The target is Migration and invasion enhancer 1, from mosquitoes (Culicidae).

Target sequence: MENIVKNENINVTPQTRVEIEYCNICNSKPQCLELATIIRERIPDAEVVCRSGRRGSFEVQINDTLVHSKLSSLAFPDYEQVVENVRNAKEGRPVQTVAQQPITECVVQ

Starting binder: SEEKEEIKKEYEEWKDMLRRNVKENGFSKEKVEAFAKESSASFLQAFKEAAPDDKEEIEEFRKELDKFIEELLDELD

Structure prediction before any mutation:
């Protein structure tokens, strides 16, 4: 009798919730819906909620962790970094703040 | 319409938020300009949709949007 290792059931992914606060009057709802579509296409079991909120906002939270703030950065997020953070959260890894643009620079010699 | 006045009210609140945010943070002039221009375009579009026949008011609002951006960027020098 081979009992499959039950304590190895680590493939159970936590519920991933993405909440996006957007500024309706800033016409940011289309960006929220676009990002939500991308997230759902890449990570189909993620729950994505677009909610109207503060003026100038586009605030992305993943499982109650803020990963992007337009109020703080004055920019929309890098969508690919948001998706990667959602994937990290789904896989039980820490999410990363995307308030700054990633900088990839080779060492110059 | 009532939508025009709501848009103008939300624009005033947005201006106050942006001035405060810029004062509290060290954003580059380029980043502030890009954000302000994008947001201004959205406010103008909402105003146009709310009152498409009010061409004089639309143009006056456009001038107001542009003036704010100029003033904000001057404060960043």
């Amino acid at each position: 009798m081979e009992n499959i290792v039950k304590n190895e059931n680590i493939n159970v992914t936590p519920q991933t919730r993405v909440e996006i606060e957007y500024c309706n009057i800033c016409n940011s709802k289309p960006q929220c819906l676009e990002l939500a579509t991308i997230i759902r296409e890449r990570i189909p079991d993620a729950e994505v909620v677009c909610r109207s909120g503060r003026r100038g906002s586009f605030e992305v939270q993943i499982n109650d962790t803020l990963v992007h703030s337009k109020l703080s950065s004055l920019a929309f997020p890098d969508y690919e970094q948001v998706v990667e953070n959602v994937r990290n959260a789904k896989e039980g890894r820490p999410v990363q703040t995307v308030a700054q643009q990633p900088i990839t620079e080779c060492v110059v010699q | 319409s009532e939508e025009k006045e709501e848009i103008k009210k939300e624009y005033e609140e947005w201006k106050d938020m942006l001035r405060r945010n810029v004062k509290e943070n060290g954003f580059s002039k380029e980043k502030v300009e890009a954000f302000a221009k994008e947001s201004s375009a959205s406010f103008l579009q909402a105003f146009k949709e709310a009152a498409p026949d009010d061409k004089e008011e639309i143009e006056e609002f456009r001038k107001e949007l542009d003036k704010f951006i100029e003033e904000l960027l001057d404060e960043l020098d």

The structures and binding effects here are all predictions; none of these binders was made or tested.

## Trial 1: F35I

F35I replaces an aromatic ring in the binder's second helix with a smaller, branched side chain, and predicted affinity is lower. Neither design has a reliable placement on the target, so contacts cannot explain the loss. The starting binder remains the template, the best design so far and the base for each new swap.

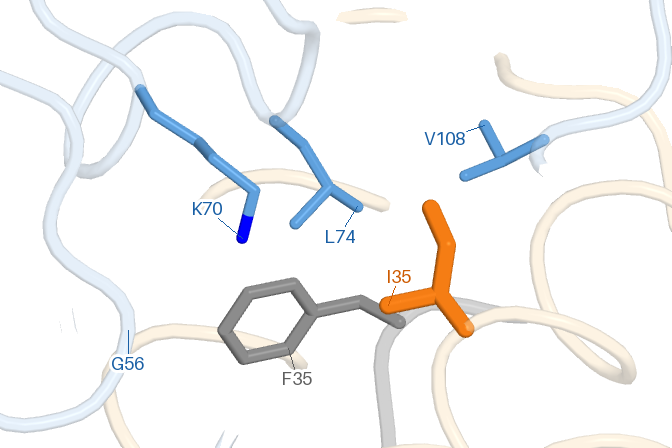
F35I near target G56, K70, L74 and V108, with the old side chain in gray, the new one in orange and target residues in blue. These views use one predicted model apiece and draw its polar contacts as dashes; the discussion ignores those that don't recur across predictions.

## Trial 2: L18M and F43L

L18M puts a flexible methionine in the binder's first helix, while F43L removes a ring from the second. The calculation disfavors the pair. Both positions stay hydrophobic, so shape may matter, but the binding pose is uncertain and neither swap can be singled out.

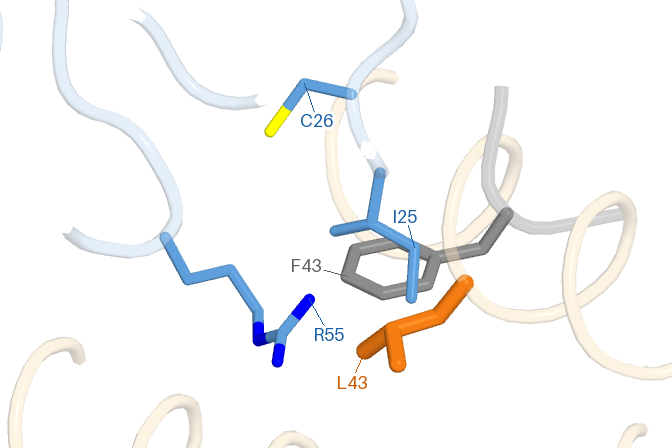
F43L, shown with target I25, C26 and R55.

## Trial 3: L18F and V22T

L18F and V22T, both in the first helix, make a poorer predicted binder. One adds bulk, and the other trades a methyl group for a hydroxyl. Either could disturb hydrophobic packing, though there are no dependable contacts to check that against.

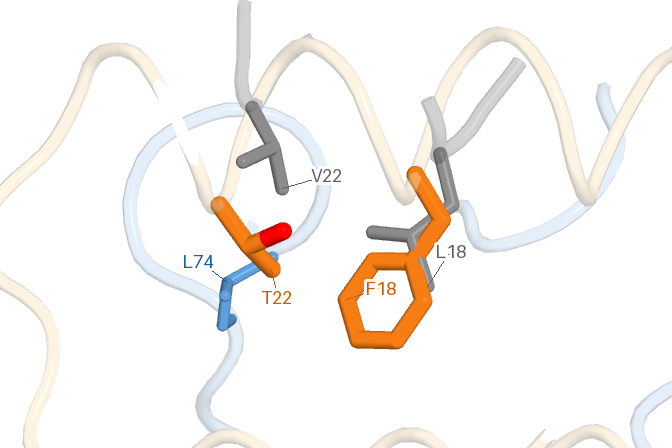
L18F and V22T, shown with target L74.

## Trial 4: W14H and F35E

Combining W14H in the first helix with F35E in the second gives a predicted loss. Large aromatic side chains give way to smaller, more polar ones, which may cost the binder useful hydrophobic surface. How it sits on the target is still unresolved.

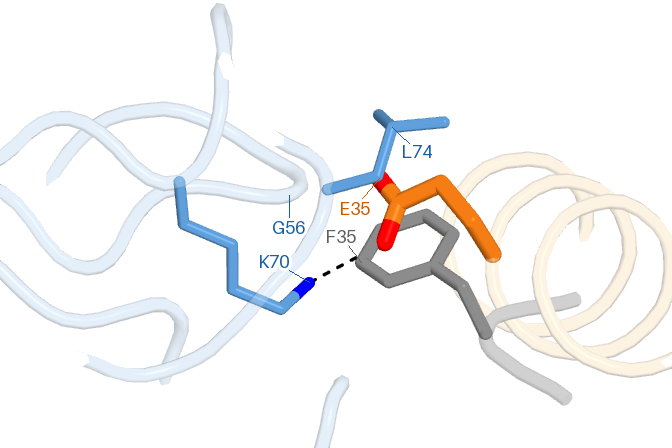
F35E, shown with target G56, K70 and L74.

## Trial 5: E10F and M17N

With E10F and M17N in the first helix, predicted affinity is lower. Position 10 gives up a negative charge for a ring, and position 17 becomes shorter and polar. The modelled complex is too uncertain to show which change matters.

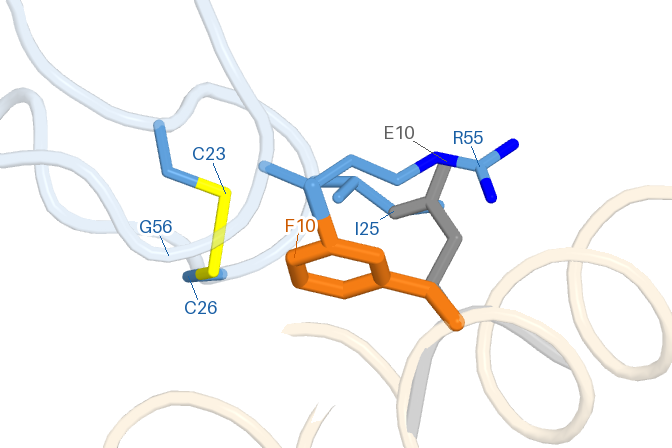
E10F near target C23, I25, C26, R55 and G56, with the old binder laid onto the new pose.

## Trial 6: D77N

D77N, at the binder's last residue, leaves the prediction about the same. Turning this acid into an amide removes a charge while keeping the shape, and the binder still has no clear placement. The starting sequence stays as the template.

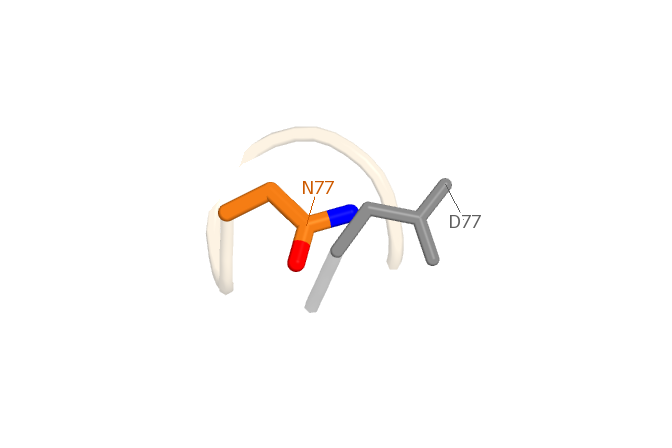
D77N, with no target residue close enough to be drawn.

## Trial 7: S42N

S42N, in the second helix, is disfavored by the calculation. Asparagine is polar like serine but takes more room, so size may be the problem. Without a trustworthy pose for either design, that is only a guess.

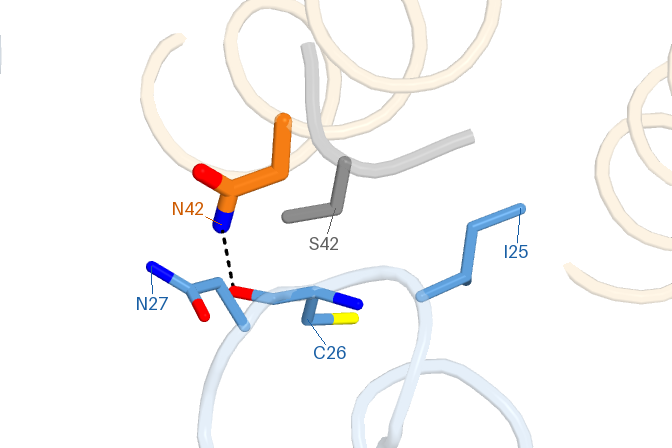
S42N, shown with target I25, C26 and N27.

## Trial 8: S39T

S39T adds a methyl group in the second helix, and the result is a better predicted binder. The complex now has a well-defined pose, with binder T39 resting against target R55 and G56. Glycine has no side chain and leaves its backbone open to close approach, so the extra methyl plausibly fills space that serine could not. This design becomes the template.

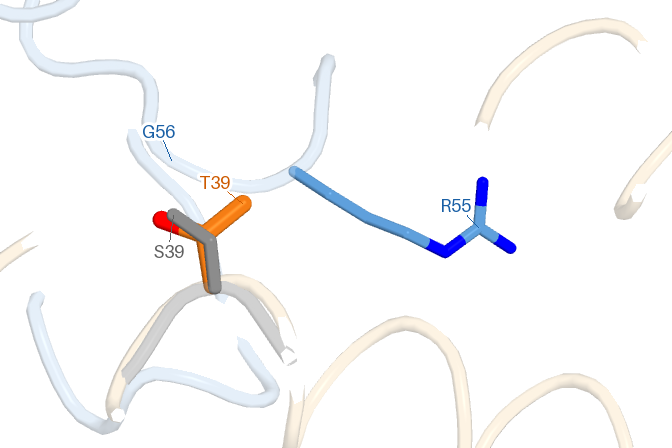
S39T near target R55 and G56, with the old binder laid onto the new pose.

## Trial 9: S42A

One helical turn further along, S42A brings a large predicted gain. Binder S42 lay against target I25 and R55, whereas alanine touches just R55. Elsewhere, binder E10 gains a hydrogen bond to the backbone of target R55.

Dropping the hydroxyl may spare the cost of burying a polar group and let the binder settle more snugly. Alanine also suits a helix better than serine does. S42A joins S39T in the template.

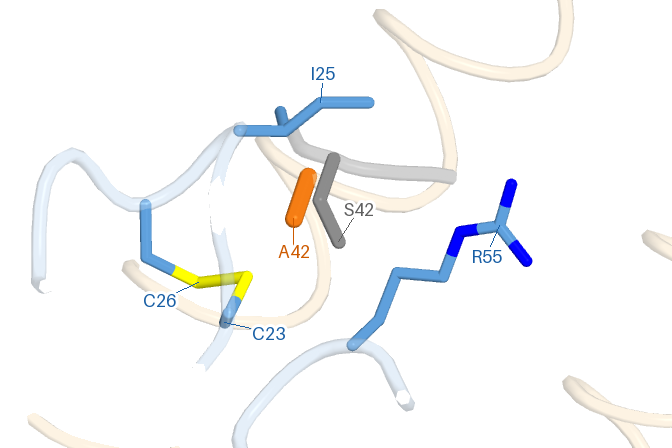
S42A, shown with target C23, I25, C26 and R55.

## Trial 10: F27Y and E33R

F27Y, in the loop between the first two helices, comes with E33R in the second helix. Predicted affinity is essentially unchanged, and neither swap is kept.

Tyrosine preserves the ring's packing against target S73 and L74 and adds a hydrogen bond to the backbone of target S72. Binder K31 gains one to the backbone of target S73, but binder N21 loses its bond to S72, so the changes may offset each other. Binder position 33 makes no lasting target contact with either charge.

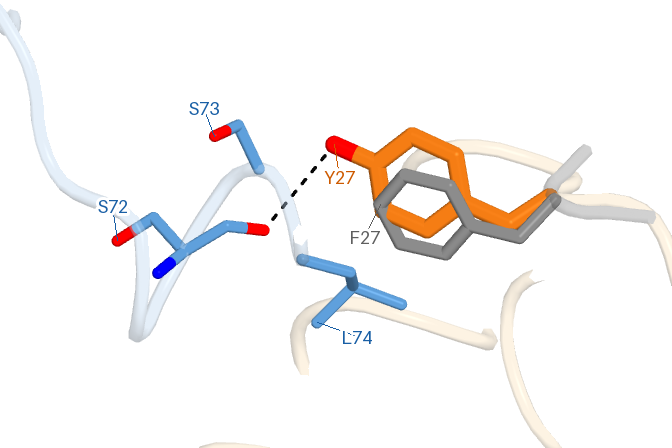
F27Y, shown with target S72, S73 and L74.

## Trial 11: F27L and A42F

Pairing F27L in the loop with A42F in the second helix makes a much poorer predicted binder. In the template, F27 lies against target S73 and L74, and A42 against target R55; the variant has no reliable pose at all. A ring may be too large for alanine's space, though the loop swap could contribute too.

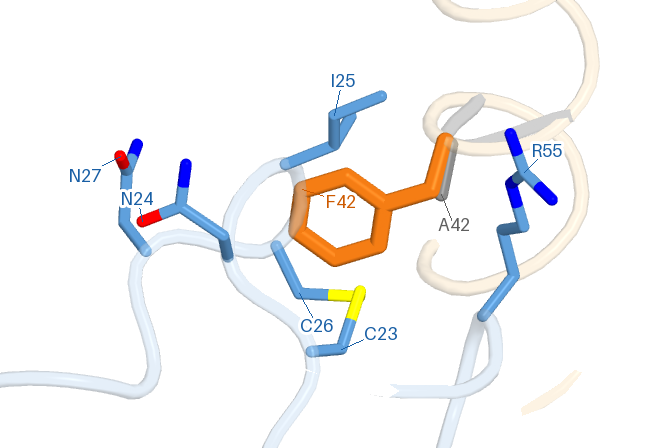
A42F near target C23, N24, I25, C26, N27 and R55, with the variant laid onto the template's pose.

## Trial 12: F27Q and A46N

F27Q in the loop and A46N in the second helix are together strongly disfavored by the calculation. Binder Q27 hydrogen-bonds to the backbone of target S72 and still touches L74, but loses the packing against S73. Binder A46 only grazed target I25 and R55, while asparagine sits against I25.

Binder E10 also loses its hydrogen bond to the backbone of target R55. The new contacts apparently fail to repay those lost, and the blame cannot be divided between the swaps.

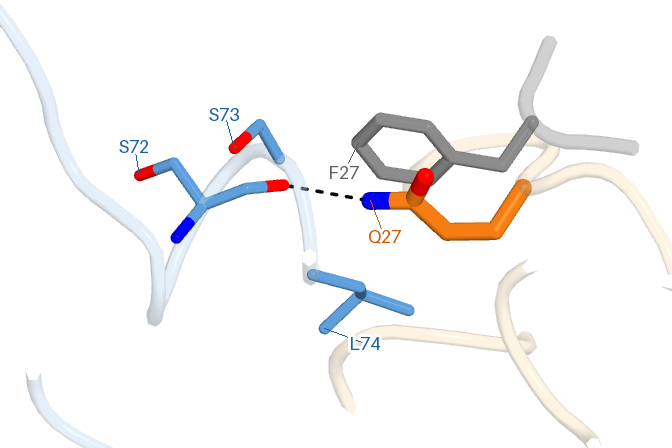
F27Q, shown with target S72, S73 and L74.

## Trial 13: F27Y

On its own, F27Y yields no real change in predicted affinity. The contacts shift as in trial 10: the ring stays against target S73 and L74, binder Y27 and K31 gain hydrogen bonds to the target backbone, and binder N21 loses its bond to target S72. The match suggests that E33R did little, and that either ring serves here. The template keeps F27.

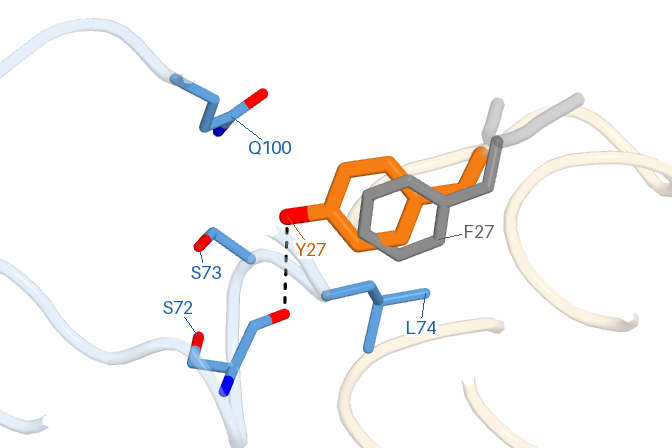
F27Y, shown with target S72, S73, L74 and Q100.

## Trial 14: N21E and A46S

N21E in the first helix and A46S in the second are favored by the calculation. Binder N21 hydrogen-bonded to the backbone of target L71 and S72; glutamate, which cannot donate such bonds when charged, keeps only the packing against S72. Binder S46 replaces alanine's light touch on target I25 and R55 with a hydrogen bond to R55, and binder K31 gains one to the backbone of target S73.

The new bonds may outweigh the old, but neither swap can take the credit alone. Both enter the template.

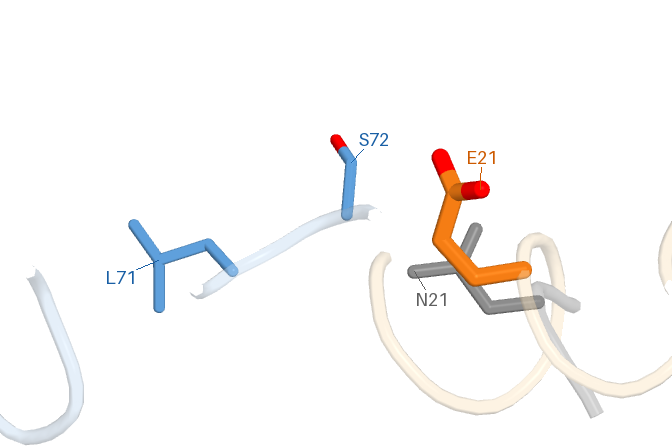
N21E, shown with target L71 and S72.

## Trial 15: S46R

S46R, in the second helix, produces a large predicted loss. Serine's hydrogen bond to target R55 is gone, and the binder can no longer be placed with confidence. A long, positive side chain beside the target's own arginine probably brings both crowding and repulsion.

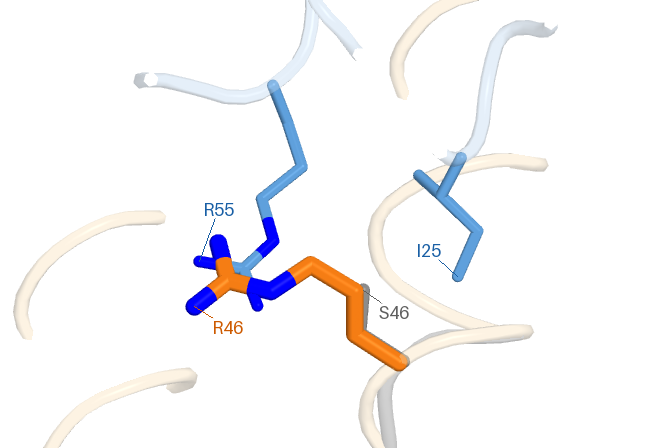
S46R near target I25 and R55, with the variant laid onto the template's pose.

## Trial 16: M17E

M17E puts a charge in the first helix, and predicted affinity holds about level. Methionine rested against target L71, while glutamate only brushes L71 and S72. That packing seems to contribute little, perhaps because it lies at the rim of the interface, where a charge can stay in water. The template retains M17.

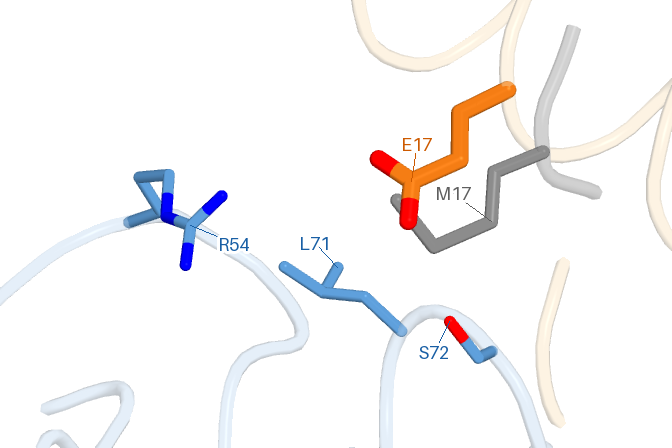
M17E, shown with target R54, L71 and S72.

## Trial 17: F35Q and F43R

With F35Q and F43R in the second helix, predicted affinity is far lower. Binder F35 nestled among target G56, K70, L71 and L74, and binder F43 lay against target R55. The variant has no dependable pose. Glutamine is likely a poor match for the leucines, and arginine may repel R55, but the trial does not separate these effects.

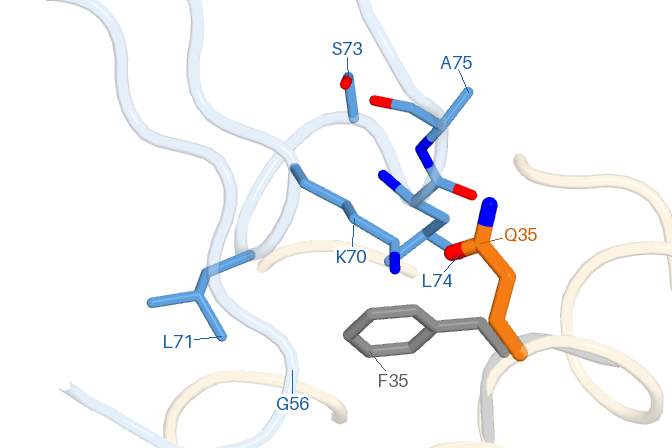
F35Q near target G56, K70, L71, S73, L74 and A75, with the variant laid onto the template's pose.

## Trial 18: E10K and F43H

E10K reverses a charge in the first helix, and F43H puts a smaller, polar ring in the second. The calculation strongly disfavors the combination. Binder E10 lay along target R54 and R55, holding R55 through a salt bridge and a backbone hydrogen bond, while binder F43 touched the same arginine. The variant's placement is uncertain. Charge repulsion is a plausible cause, though weaker ring packing may share the blame.

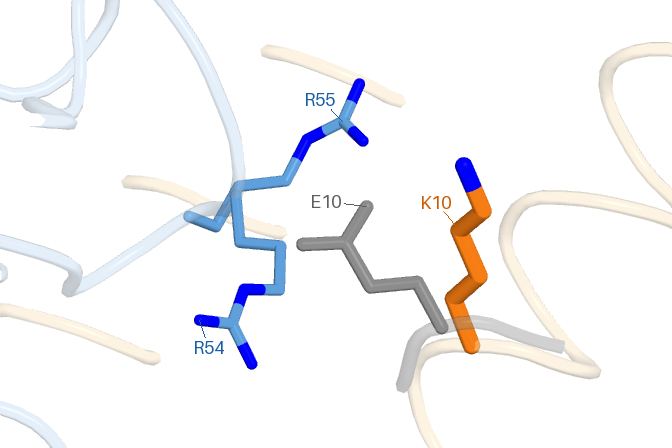
E10K near target R54 and R55, with the variant laid onto the template's pose.

## Trial 19: F27L

The loop swap F27L, made alone, gives a poorer predicted binder. Leucine still meets target L74 but no longer reaches S73. Binder K31 loses its hydrogen bond to the backbone of target S73, while binder E21 gains one to target S72. A flat ring seems to cover this patch better than a branched side chain, and the swap is not kept.

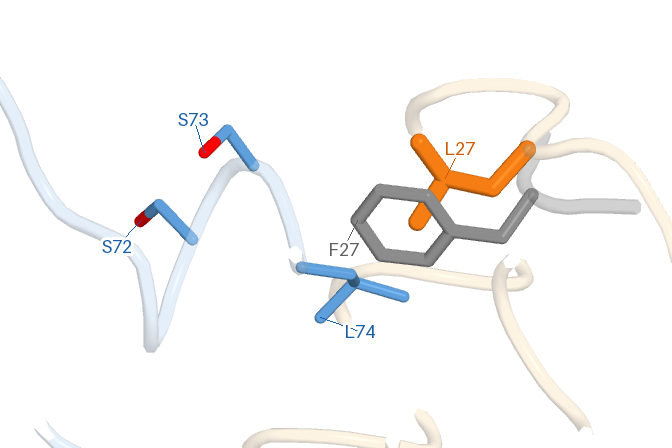
F27L, shown with target S72, S73 and L74.

## What this target wants

The best design carries N21E, S39T, S42A and A46S. It is a far better predicted binder than the start, with a confidently modelled interface.

Final sequence: SEEKEEIKKEYEEWKDMLRREVKENGFSKEKVEAFAKETSAAFLQSFKEAAPDDKEEIEEFRKELDKFIEELLDELD

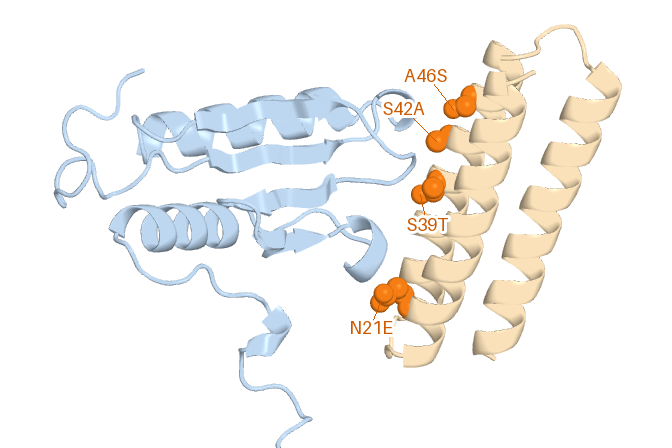
The whole final complex, with the target in pale blue, the binder in pale orange and the side chains that differ from the start as orange spheres.

The predictions favor a binder that surrounds target R55. On the binder, that means an acid at position 10 for the salt bridge, phenylalanine at 43, and compact side chains along the second helix: threonine at 39, alanine at 42 and serine at 46. The evidence is cleanest for T39 and A42, each a predicted gain on its own. S46 arrived together with E21, and E10 and F43 were only changed alongside other residues.

The other main patch runs from target K70 to L74. Here the modelled binder gathers hydrophobic L18, F27 and F35 around target L74, and single swaps support aromatic rings at 27 and 35, with tyrosine about as good as phenylalanine at 27. Binder K31 hydrogen-bonds to the backbone of target S73, binder E38 forms a salt bridge with target K70, and, away from this patch, binder Q45 touches target I25, though these positions were never varied.

The calculation disfavors designs that put positive charge near target R55, add bulk at binder positions 42 or 46, or replace the interface rings with smaller or polar side chains. It is largely indifferent to the charge changes tried at binder positions 17, 33 and 77. An added hydrogen bond is no guarantee of a predicted gain, so weigh each one against the packing and bonds that change around it.